Student: The target is an acylphosphatase from Pseudomonadota, possibly just one domain of it. Its binding site consists mainly of a helix and a neighbouring strand.

Target sequence: MAAGAPCGYFHEMLLHLRIYGRVQGVGFRHYLTRAARQLGLYGWVRNRSDGSVEAVACGSEEAVQQLLAWSQRGPSAAFVERVESQPWEGETPKADFVQRSTI

Starting minibinder, 94 residues: GKIGQVVVEAKDDPALFAAVFKIHKELVGDPKDFKNARLVIENVRIKGEKYLLFSYTFYDPKTKLINLIDFLVRRNDDGKTYTIDIFHYERKPQ

A model of the two together, with the target as the first chain:
């Protein structure tokens, strides 16, 4: 299931993540994007105005779970207090992992 | 309440998380309940000891109860293994 397969067709996981702590201004989105792409995940990441980082990730169960493990640690400058994840019920990501604008 | 305790060897965070995810998957049984669970991962201190808490929540349509499965994970003094205490609770949805 290389980069050409649409999310959601082959028993893939589609998760919504919210990451709390000292997680903005520390390169979190950049490194999360790099980790997700290395894992073959589709989705997106953005900052939220409350100071958290929000992401949606789609891919194999194993790849999404590895992104969760990465997210609890974060980049070296970050301090992650809590990670929440749950099924994503919004629009399914199609073909890439991208950064989105802060909201 | 408490339903078990396991000790695992894990060389890094991905290995530790994989062990917890695997135990959760085995406990839940139904792939739909595993796949649809909400998860909160949090650093906590209990009586001065540092733990990583994995708190899974899912709704079981057969029992009509919300199930909480908590994994309270601490690193052992050998620096190589982790002790995972496992708790299961049920509650009615609101």
């Amino acid at each position: 299931m290389a980069a050409g397969a649409p999310c959601g067709y082959f028993h893939e996981m589609l998760l919504h993540l919210r990451i709390y702590g000292r997680v903005q201004g520390v390169g979190f989105r950049h490194y999360l994007t790099r980790a997700a792409r290395q894992l073959g995940l589709y989705g997106w990441v953005r900052n939220r105005s409350d100071g958290s980082v929000e992401a949606v990730a789609c891919g194999s169960e194993e790849a999404v779970q590895q992104l969760l493990a990465w997210s609890q640690r974060g980049p070296s400058a970050a301090f992650v207090e809590r990670v929440e994840s749950q099924p994503w019920e919004g629009e399914t990501p199609k073909a890439d992992f991208v950064q989105r604008s802060t909201i | 309440g408490k339903i078990g305790q396991v000790v695992v060897e894990a060389k890094d965070d991905p290995a530790l998380f994989a062990a917890v995810f695997k135990i959760h998957k085995e406990l839940v049984g139904d792939p739909k309940d595993f796949k649809n669970a909400r998860l909160v991962i949090e650093n906590v201190r209990i009586k001065g000891e540092k733990y990583l808490l994995f708190s899974y929540t899912f709704y079981d349509p057969k029992t009509k109860l919300i199930n909480l499965i908590d994994f309270l994970v601490r690193r052992n003094d050998d620096g190589k293994t982790y002790t995972i205490d496992i708790f299961h609770y049920e509650r009615k949805p609101q």

How do they fit together?

Tutor: Every structure and outcome here is computed, with no measurement behind it. The binder's second strand pairs with the target strand, with backbone hydrogen bonds from Leu39 and Ile41 to target Ser85 and Val83. The binder's first helix rests Phe17 and Phe21 on the target helix, flanked by salt bridges from Asp13 to target Arg73 and from Lys25 to target Glu61. Each candidate is compared with the parent sequence, meaning the best binder so far.

Student: What happens on changing the binder's Leu39 to Tyr?

Tutor: The modelled interaction gets much weaker. Tyrosine keeps the backbone hydrogen bond to target Ser85 and also leans against that residue, so no lost contact explains this. Its hydroxyl may be a poor match for the target's nearby leucines.

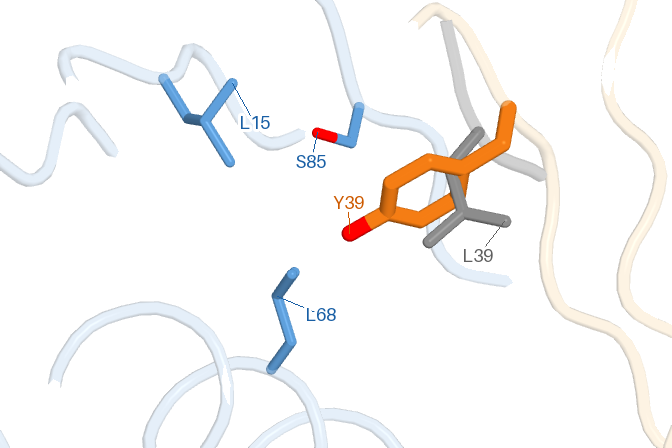
Leu39 to Tyr, with the old side chain gray, the new one orange, and target Leu15, Leu68 and Ser85 blue. In every panel, a dashed line is a polar contact in that particular model; the text goes by what most predictions agree on, which may be fewer bonds.

Student: How about Phe34 to Arg with Glu42 to Arg?

Tutor: Predicted binding is about the same. Position 34, in the binder's second helix, leaves target Glu61 and only grazes Pro87. Position 42 lies against target Arg82 with either charge, suggesting that its charge matters little.

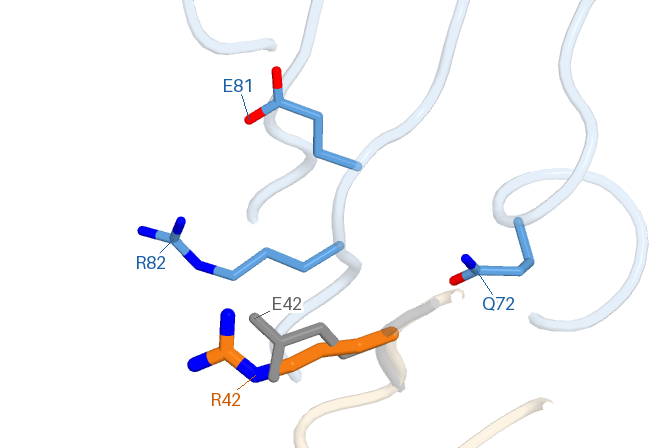
Glu42 to Arg beside target Gln72, Glu81 and Arg82.

Student: And Phe17 to Ile with Asn43 to Arg?

Tutor: That pair is predicted to diminish binding. Phenylalanine covers target Leu68, Ala69 and Gln72, whereas isoleucine reaches only Ala69. On the pairing strand, Arg43 retains the hydrogen bond to target Val80's backbone and adds others to Gln72 and Glu81, but brings positive charge near target Arg73. Either lost packing or repulsion could outweigh the gains.

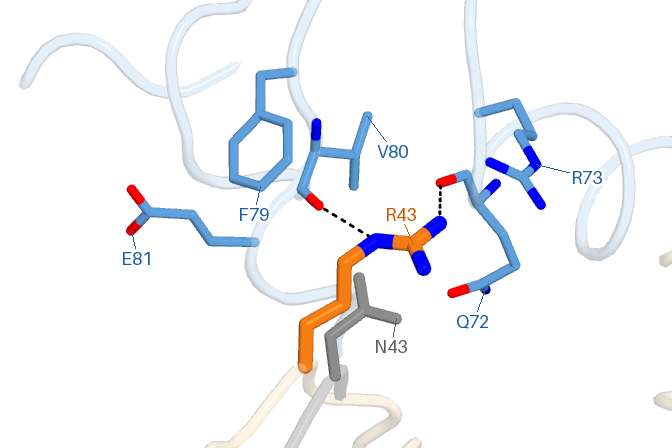
Asn43 to Arg among target Gln72, Arg73, Val80 and Glu81.

Student: What does Leu39 to Ser do?

Tutor: It weakens the modelled interaction. Serine keeps the backbone pairing and adds a hydrogen bond to target Ser85, but that probably cannot repay the loss of leucine's nonpolar bulk.

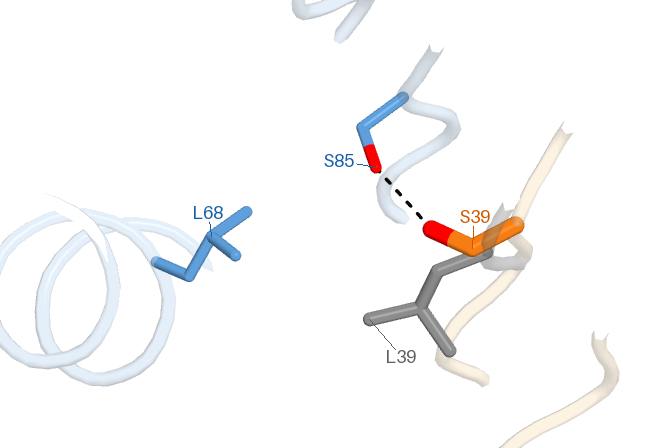
Leu39 to Ser near target Leu68 and Ser85.

Student: Suppose a candidate combines Phe17 to Gln and Phe21 to Tyr?

Tutor: It is predicted to be harmful. The phenylalanines together cover target Gln65, Leu68, Ala69 and Gln72; their replacements make no lasting contact, and the binder sits differently. This patch seems to prefer nonpolar partners, though the two effects cannot be separated.

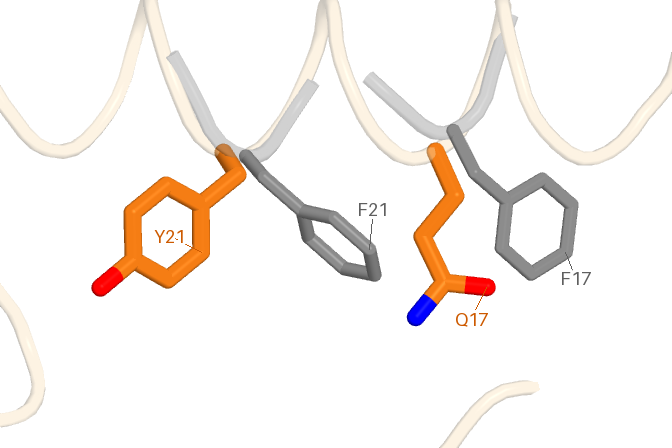
Phe17 to Gln and Phe21 to Tyr, with the parent overlaid on the candidate.

Student: What about Leu39 to Tyr together with Leu52 to Phe?

Tutor: Predicted binding falls sharply. Position 39 still pairs with target Ser85, and position 52, on the binder's third strand, still touches target Gln72. Tyr39 is the likely cause, since it gives a similar result alone.

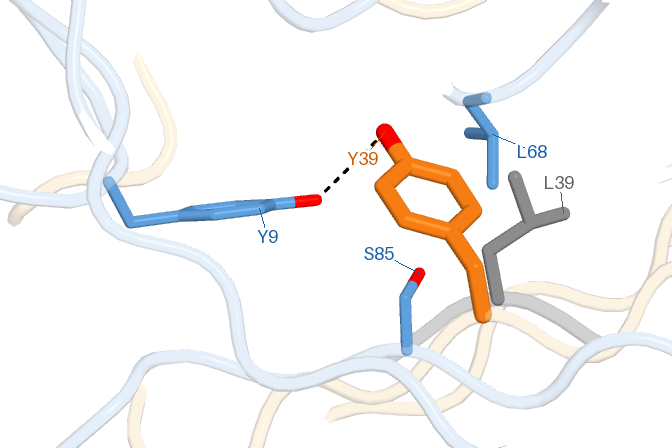
Leu39 to Tyr with target Tyr9, Leu68 and Ser85.

Student: And Phe21 to Ser with Val40 to Tyr?

Tutor: The modelled interaction gets far weaker. Phe21's packing against target Gln65 and Leu68 disappears, as does Val40's against target Arg82 and Glu84, and the binder shifts position. Removing a ring from the helix, crowding the strand with one, or both could be responsible.

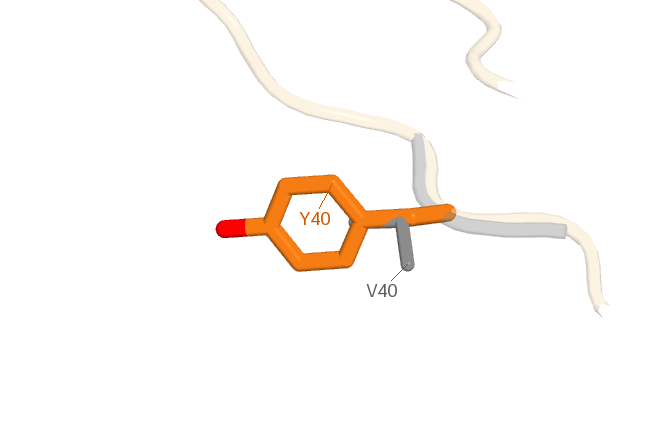
Val40 to Tyr, with the parent overlaid on the candidate.

Student: How does Leu52 to Thr fare?

Tutor: It is predicted to be harmless, though no help. The shorter threonine loses touch with target Gln72, and binder Asn43 loses its bond to target Val80, while binder Pro14 meets target Ala69. The lost contacts appear dispensable or compensated.

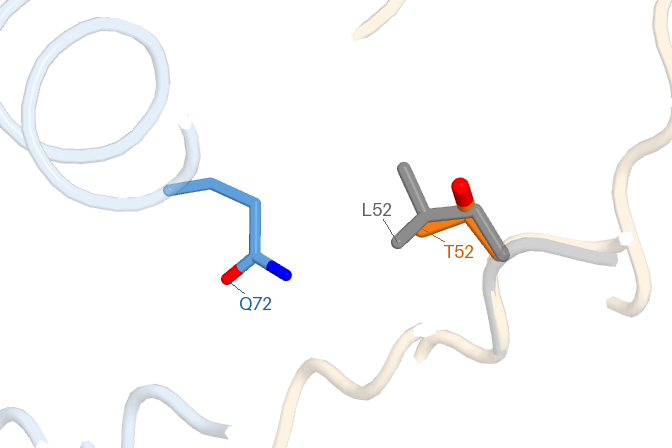
Leu52 to Thr beside target Gln72.

Student: What of Asp13 to Asn with Leu39 to Phe?

Tutor: Predicted binding hardly changes. Asn13 trades the salt bridge for hydrogen bonds to target Ala69, Gln72 and Arg73. Phe39 keeps its backbone pairing and nestles against target Leu15, Leu68 and Ser85, while binder Arg38 loses its salt bridge to target Glu84. Gains and losses may cancel. This also hints that tyrosine's problem at 39 is its hydroxyl more than its ring.

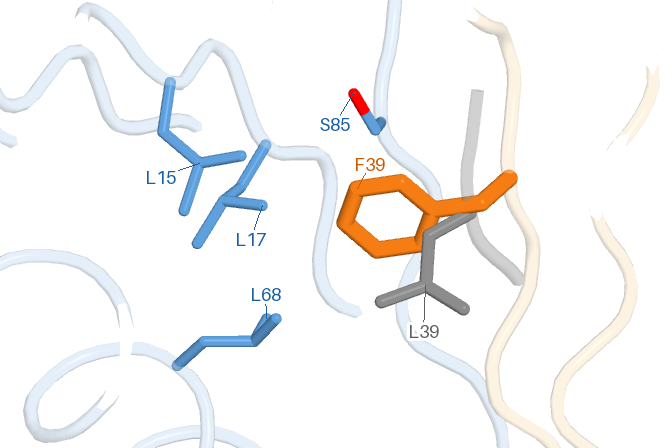
Leu39 to Phe among target Leu15, Leu17, Leu68 and Ser85.

Student: How about Asn36 to Ala with Asp70 to Gln?

Tutor: Together they are predicted to boost binding, and both enter the parent sequence. Asn36, in the binder's second helix, only brushes target Pro87, and alanine has no persistent contact. Position 70, on the binder's fourth strand, has none before or after. The contacts explain neither the gain nor which mutation supplies it.

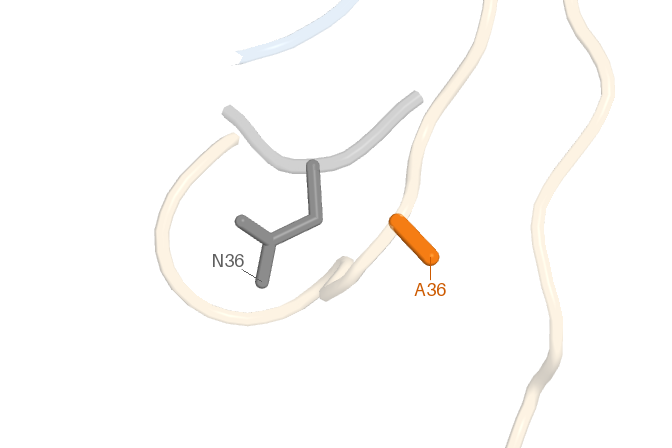
Asn36 to Ala, with the parent overlaid on the candidate.

Student: What follows from Phe17 to Tyr with Ile41 to Thr?

Tutor: The modelled interaction stays about level, so the parent sequence stands. Tyr17 keeps a ring on target Leu68 and Ala69, though no longer on Gln72. Thr41 preserves the pairing with target Val83 and replaces packing against Gln72 with hydrogen bonds to Gln72 and Val83's backbone. Being branched like isoleucine, threonine probably suits the strand.

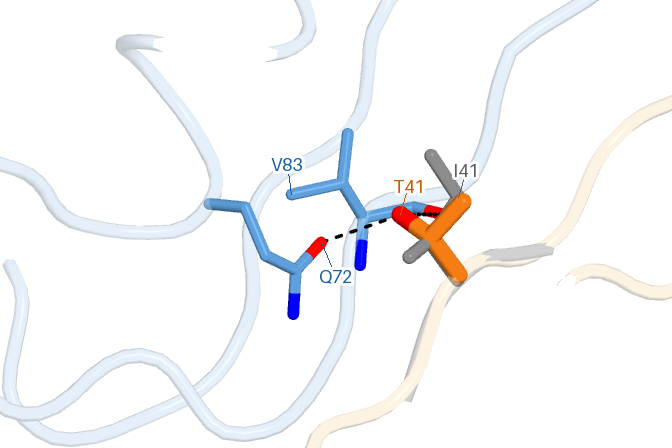
Ile41 to Thr beside target Gln72 and Val83.

Student: And Asn43 to Pro with Leu65 to Lys?

Tutor: This is predicted to be very harmful, with no reliable bound arrangement. In the parent sequence, Asn43 bonds to the backbone of target Val80 and Glu81. Proline lacks a backbone amide hydrogen and could disrupt the pairing. Binder Leu65, on the fourth strand, has no regular target contact, but its mutation may contribute.

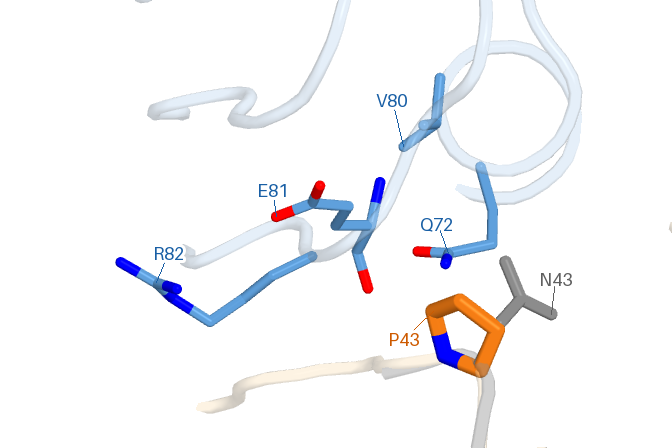
Asn43 to Pro, overlaid on the parent's pose, near target Val80, Glu81 and Arg82.

Student: What about Glu42 to Asp with Asn43 to Ser?

Tutor: Predicted binding is greatly diminished, and the binder cannot be placed with confidence. Both side chains shorten, perhaps sacrificing Glu42's packing against target Arg82 and Asn43's reach to target Val80.

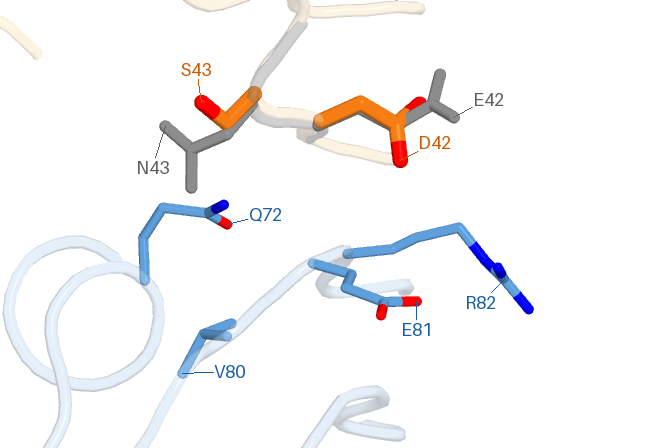
Glu42 to Asp and Asn43 to Ser, overlaid on the parent's pose, near target Val80, Glu81 and Arg82.

Student: How do Phe17 to Thr and Ile41 to Ala fare together?

Tutor: The modelled interaction gets much weaker, leaving the binder's position uncertain. These small side chains presumably cannot replace Phe17 against target Leu68, Ala69 and Gln72, or Ile41 against that same Gln72.

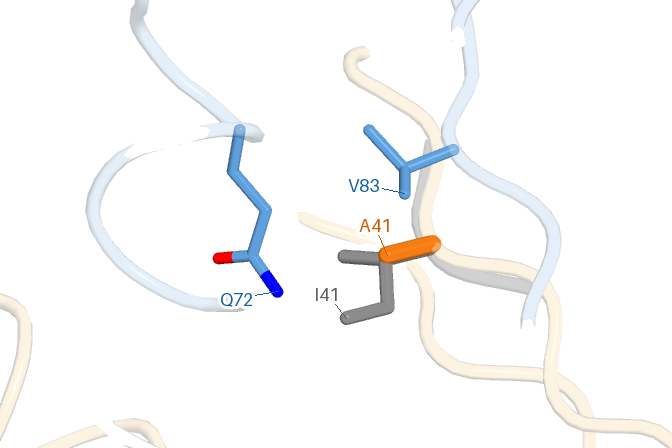
Ile41 to Ala with target Gln72 and Val83.

Student: What does Asp85 to Gly do?

Tutor: It is predicted to be neutral and is not kept. This position, on the binder's fifth strand, does not engage the target with either residue.

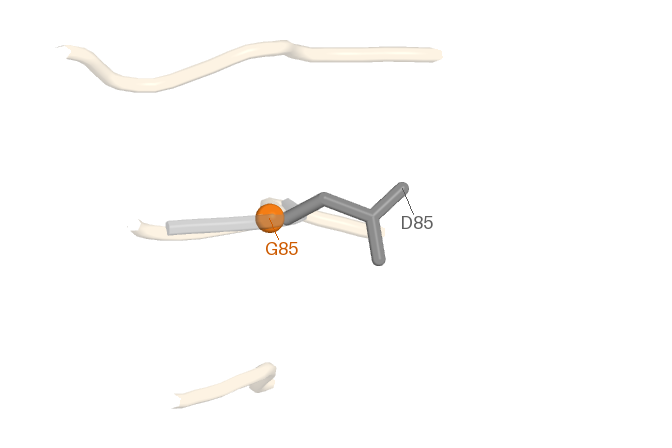
Asp85 to Gly in the binder.

Student: And Ile41 to Trp with Glu42 to Asp?

Tutor: Predicted binding drops steeply, and no dependable complex emerges. Tryptophan may be too bulky where Ile41 meets target Gln72 and pairs with Val83. Asp42 might also lose the contact with target Arg82; both candidates carrying it fare badly, but neither isolates it.

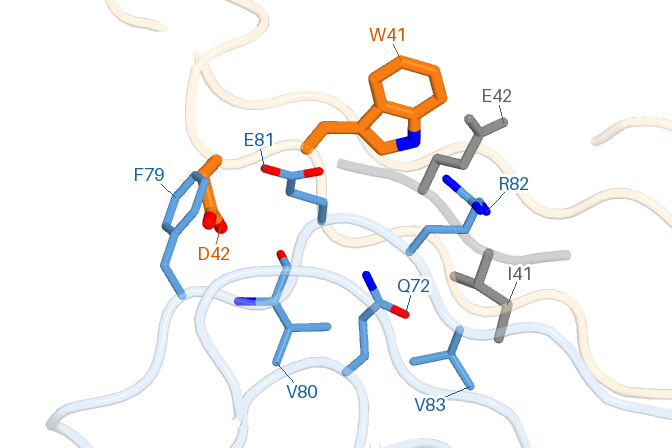
Ile41 to Trp and Glu42 to Asp, overlaid on the parent's pose, near target Gln72, Arg82 and Val83.

Student: What about Tyr56 to Phe with Arg75 to Lys?

Tutor: The modelled interaction gets stronger, and both mutations join the parent sequence. These positions, on the binder's third and fourth strands, make no sustained target contact before or after. An effect on the binder's own fold is possible, but the contacts offer no explanation.

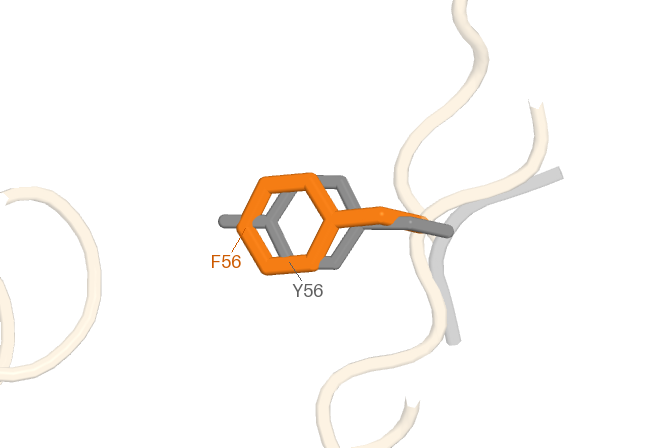
Tyr56 to Phe in the binder.

Student: And Asp33 to Leu?

Tutor: This mutation is predicted to be helpful and is carried forward. Neither residue holds a contact with the target. Leucine favors helices more than aspartate does, so it might steady the binder's second helix, where it sits.

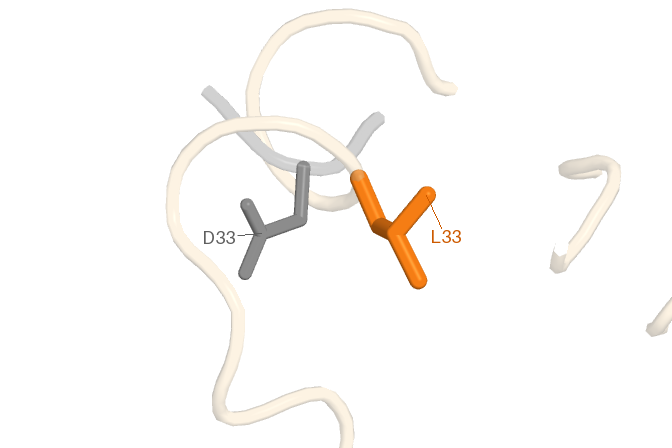
Asp33 to Leu in the binder.

Student: How about Asn43 to Asp with Leu52 to Lys?

Tutor: That candidate is predicted to diminish binding greatly. Asp43 loses the hydrogen bond to target Val80's backbone and only skims Gln72 and Glu81, plausibly because aspartate lacks asparagine's side-chain donor. Lys52 keeps contact with target Gln72 and adds a hydrogen bond, yet its charge could carry a cost too.

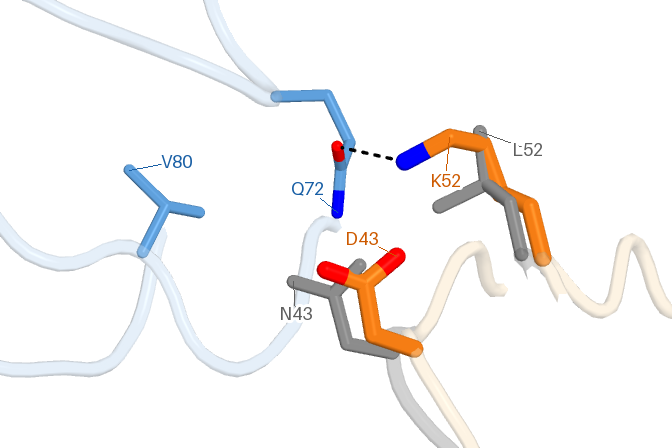
Asn43 to Asp and Leu52 to Lys near target Gln72 and Val80.

Student: Which design ranks highest overall?

Tutor: The one carrying Asp33 to Leu, Asn36 to Ala, Tyr56 to Phe, Asp70 to Gln and Arg75 to Lys. Its predicted binding is far stronger than the starting design's, and its interface is modelled with confidence.

Its sequence: GKIGQVVVEAKDDPALFAAVFKIHKELVGDPKLFKAARLVIENVRIKGEKYLLFSFTFYDPKTKLINLIQFLVRKNDDGKTYTIDIFHYERKPQ

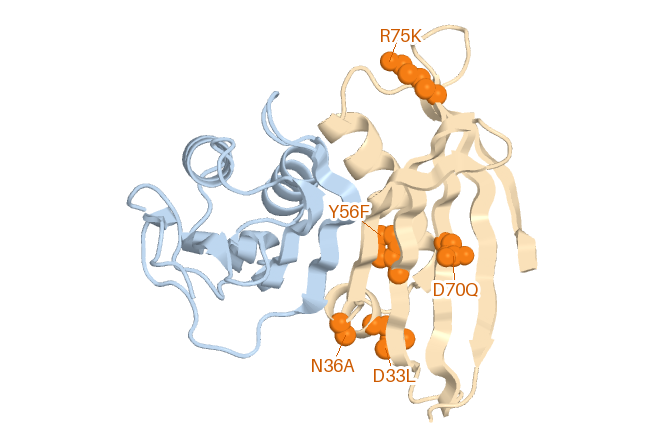
The whole complex, with the target pale blue, the binder pale orange and the side chains that differ from the start as orange spheres.

Student: So what does this target want from a binder?

Tutor: The predictions favor aromatic rings at binder positions 17 and 21, covering the target helix around Leu68 and Ala69. In the best design, binder Pro14 extends that packing, and Asp13 and Lys25 form salt bridges to target Arg73 and Glu61.

Along the binder's pairing strand, they favor nonpolar leucine or possibly phenylalanine at 39, valine at 40, branched isoleucine or threonine at 41, a long side chain of either charge at 42, and asparagine at 43 to bond with target Val80. Binder position 52 can give up its contact.

They disfavor tyrosine or serine at 39. Judging only from paired mutations, they also disfavor removing either helix ring, tyrosine at 40, alanine or tryptophan at 41, aspartate at 42, and replacing Asn43. The predicted gains all come from positions with little or no target contact, so the favored approach preserves the helix packing and strand pairing while varying the scaffold around them.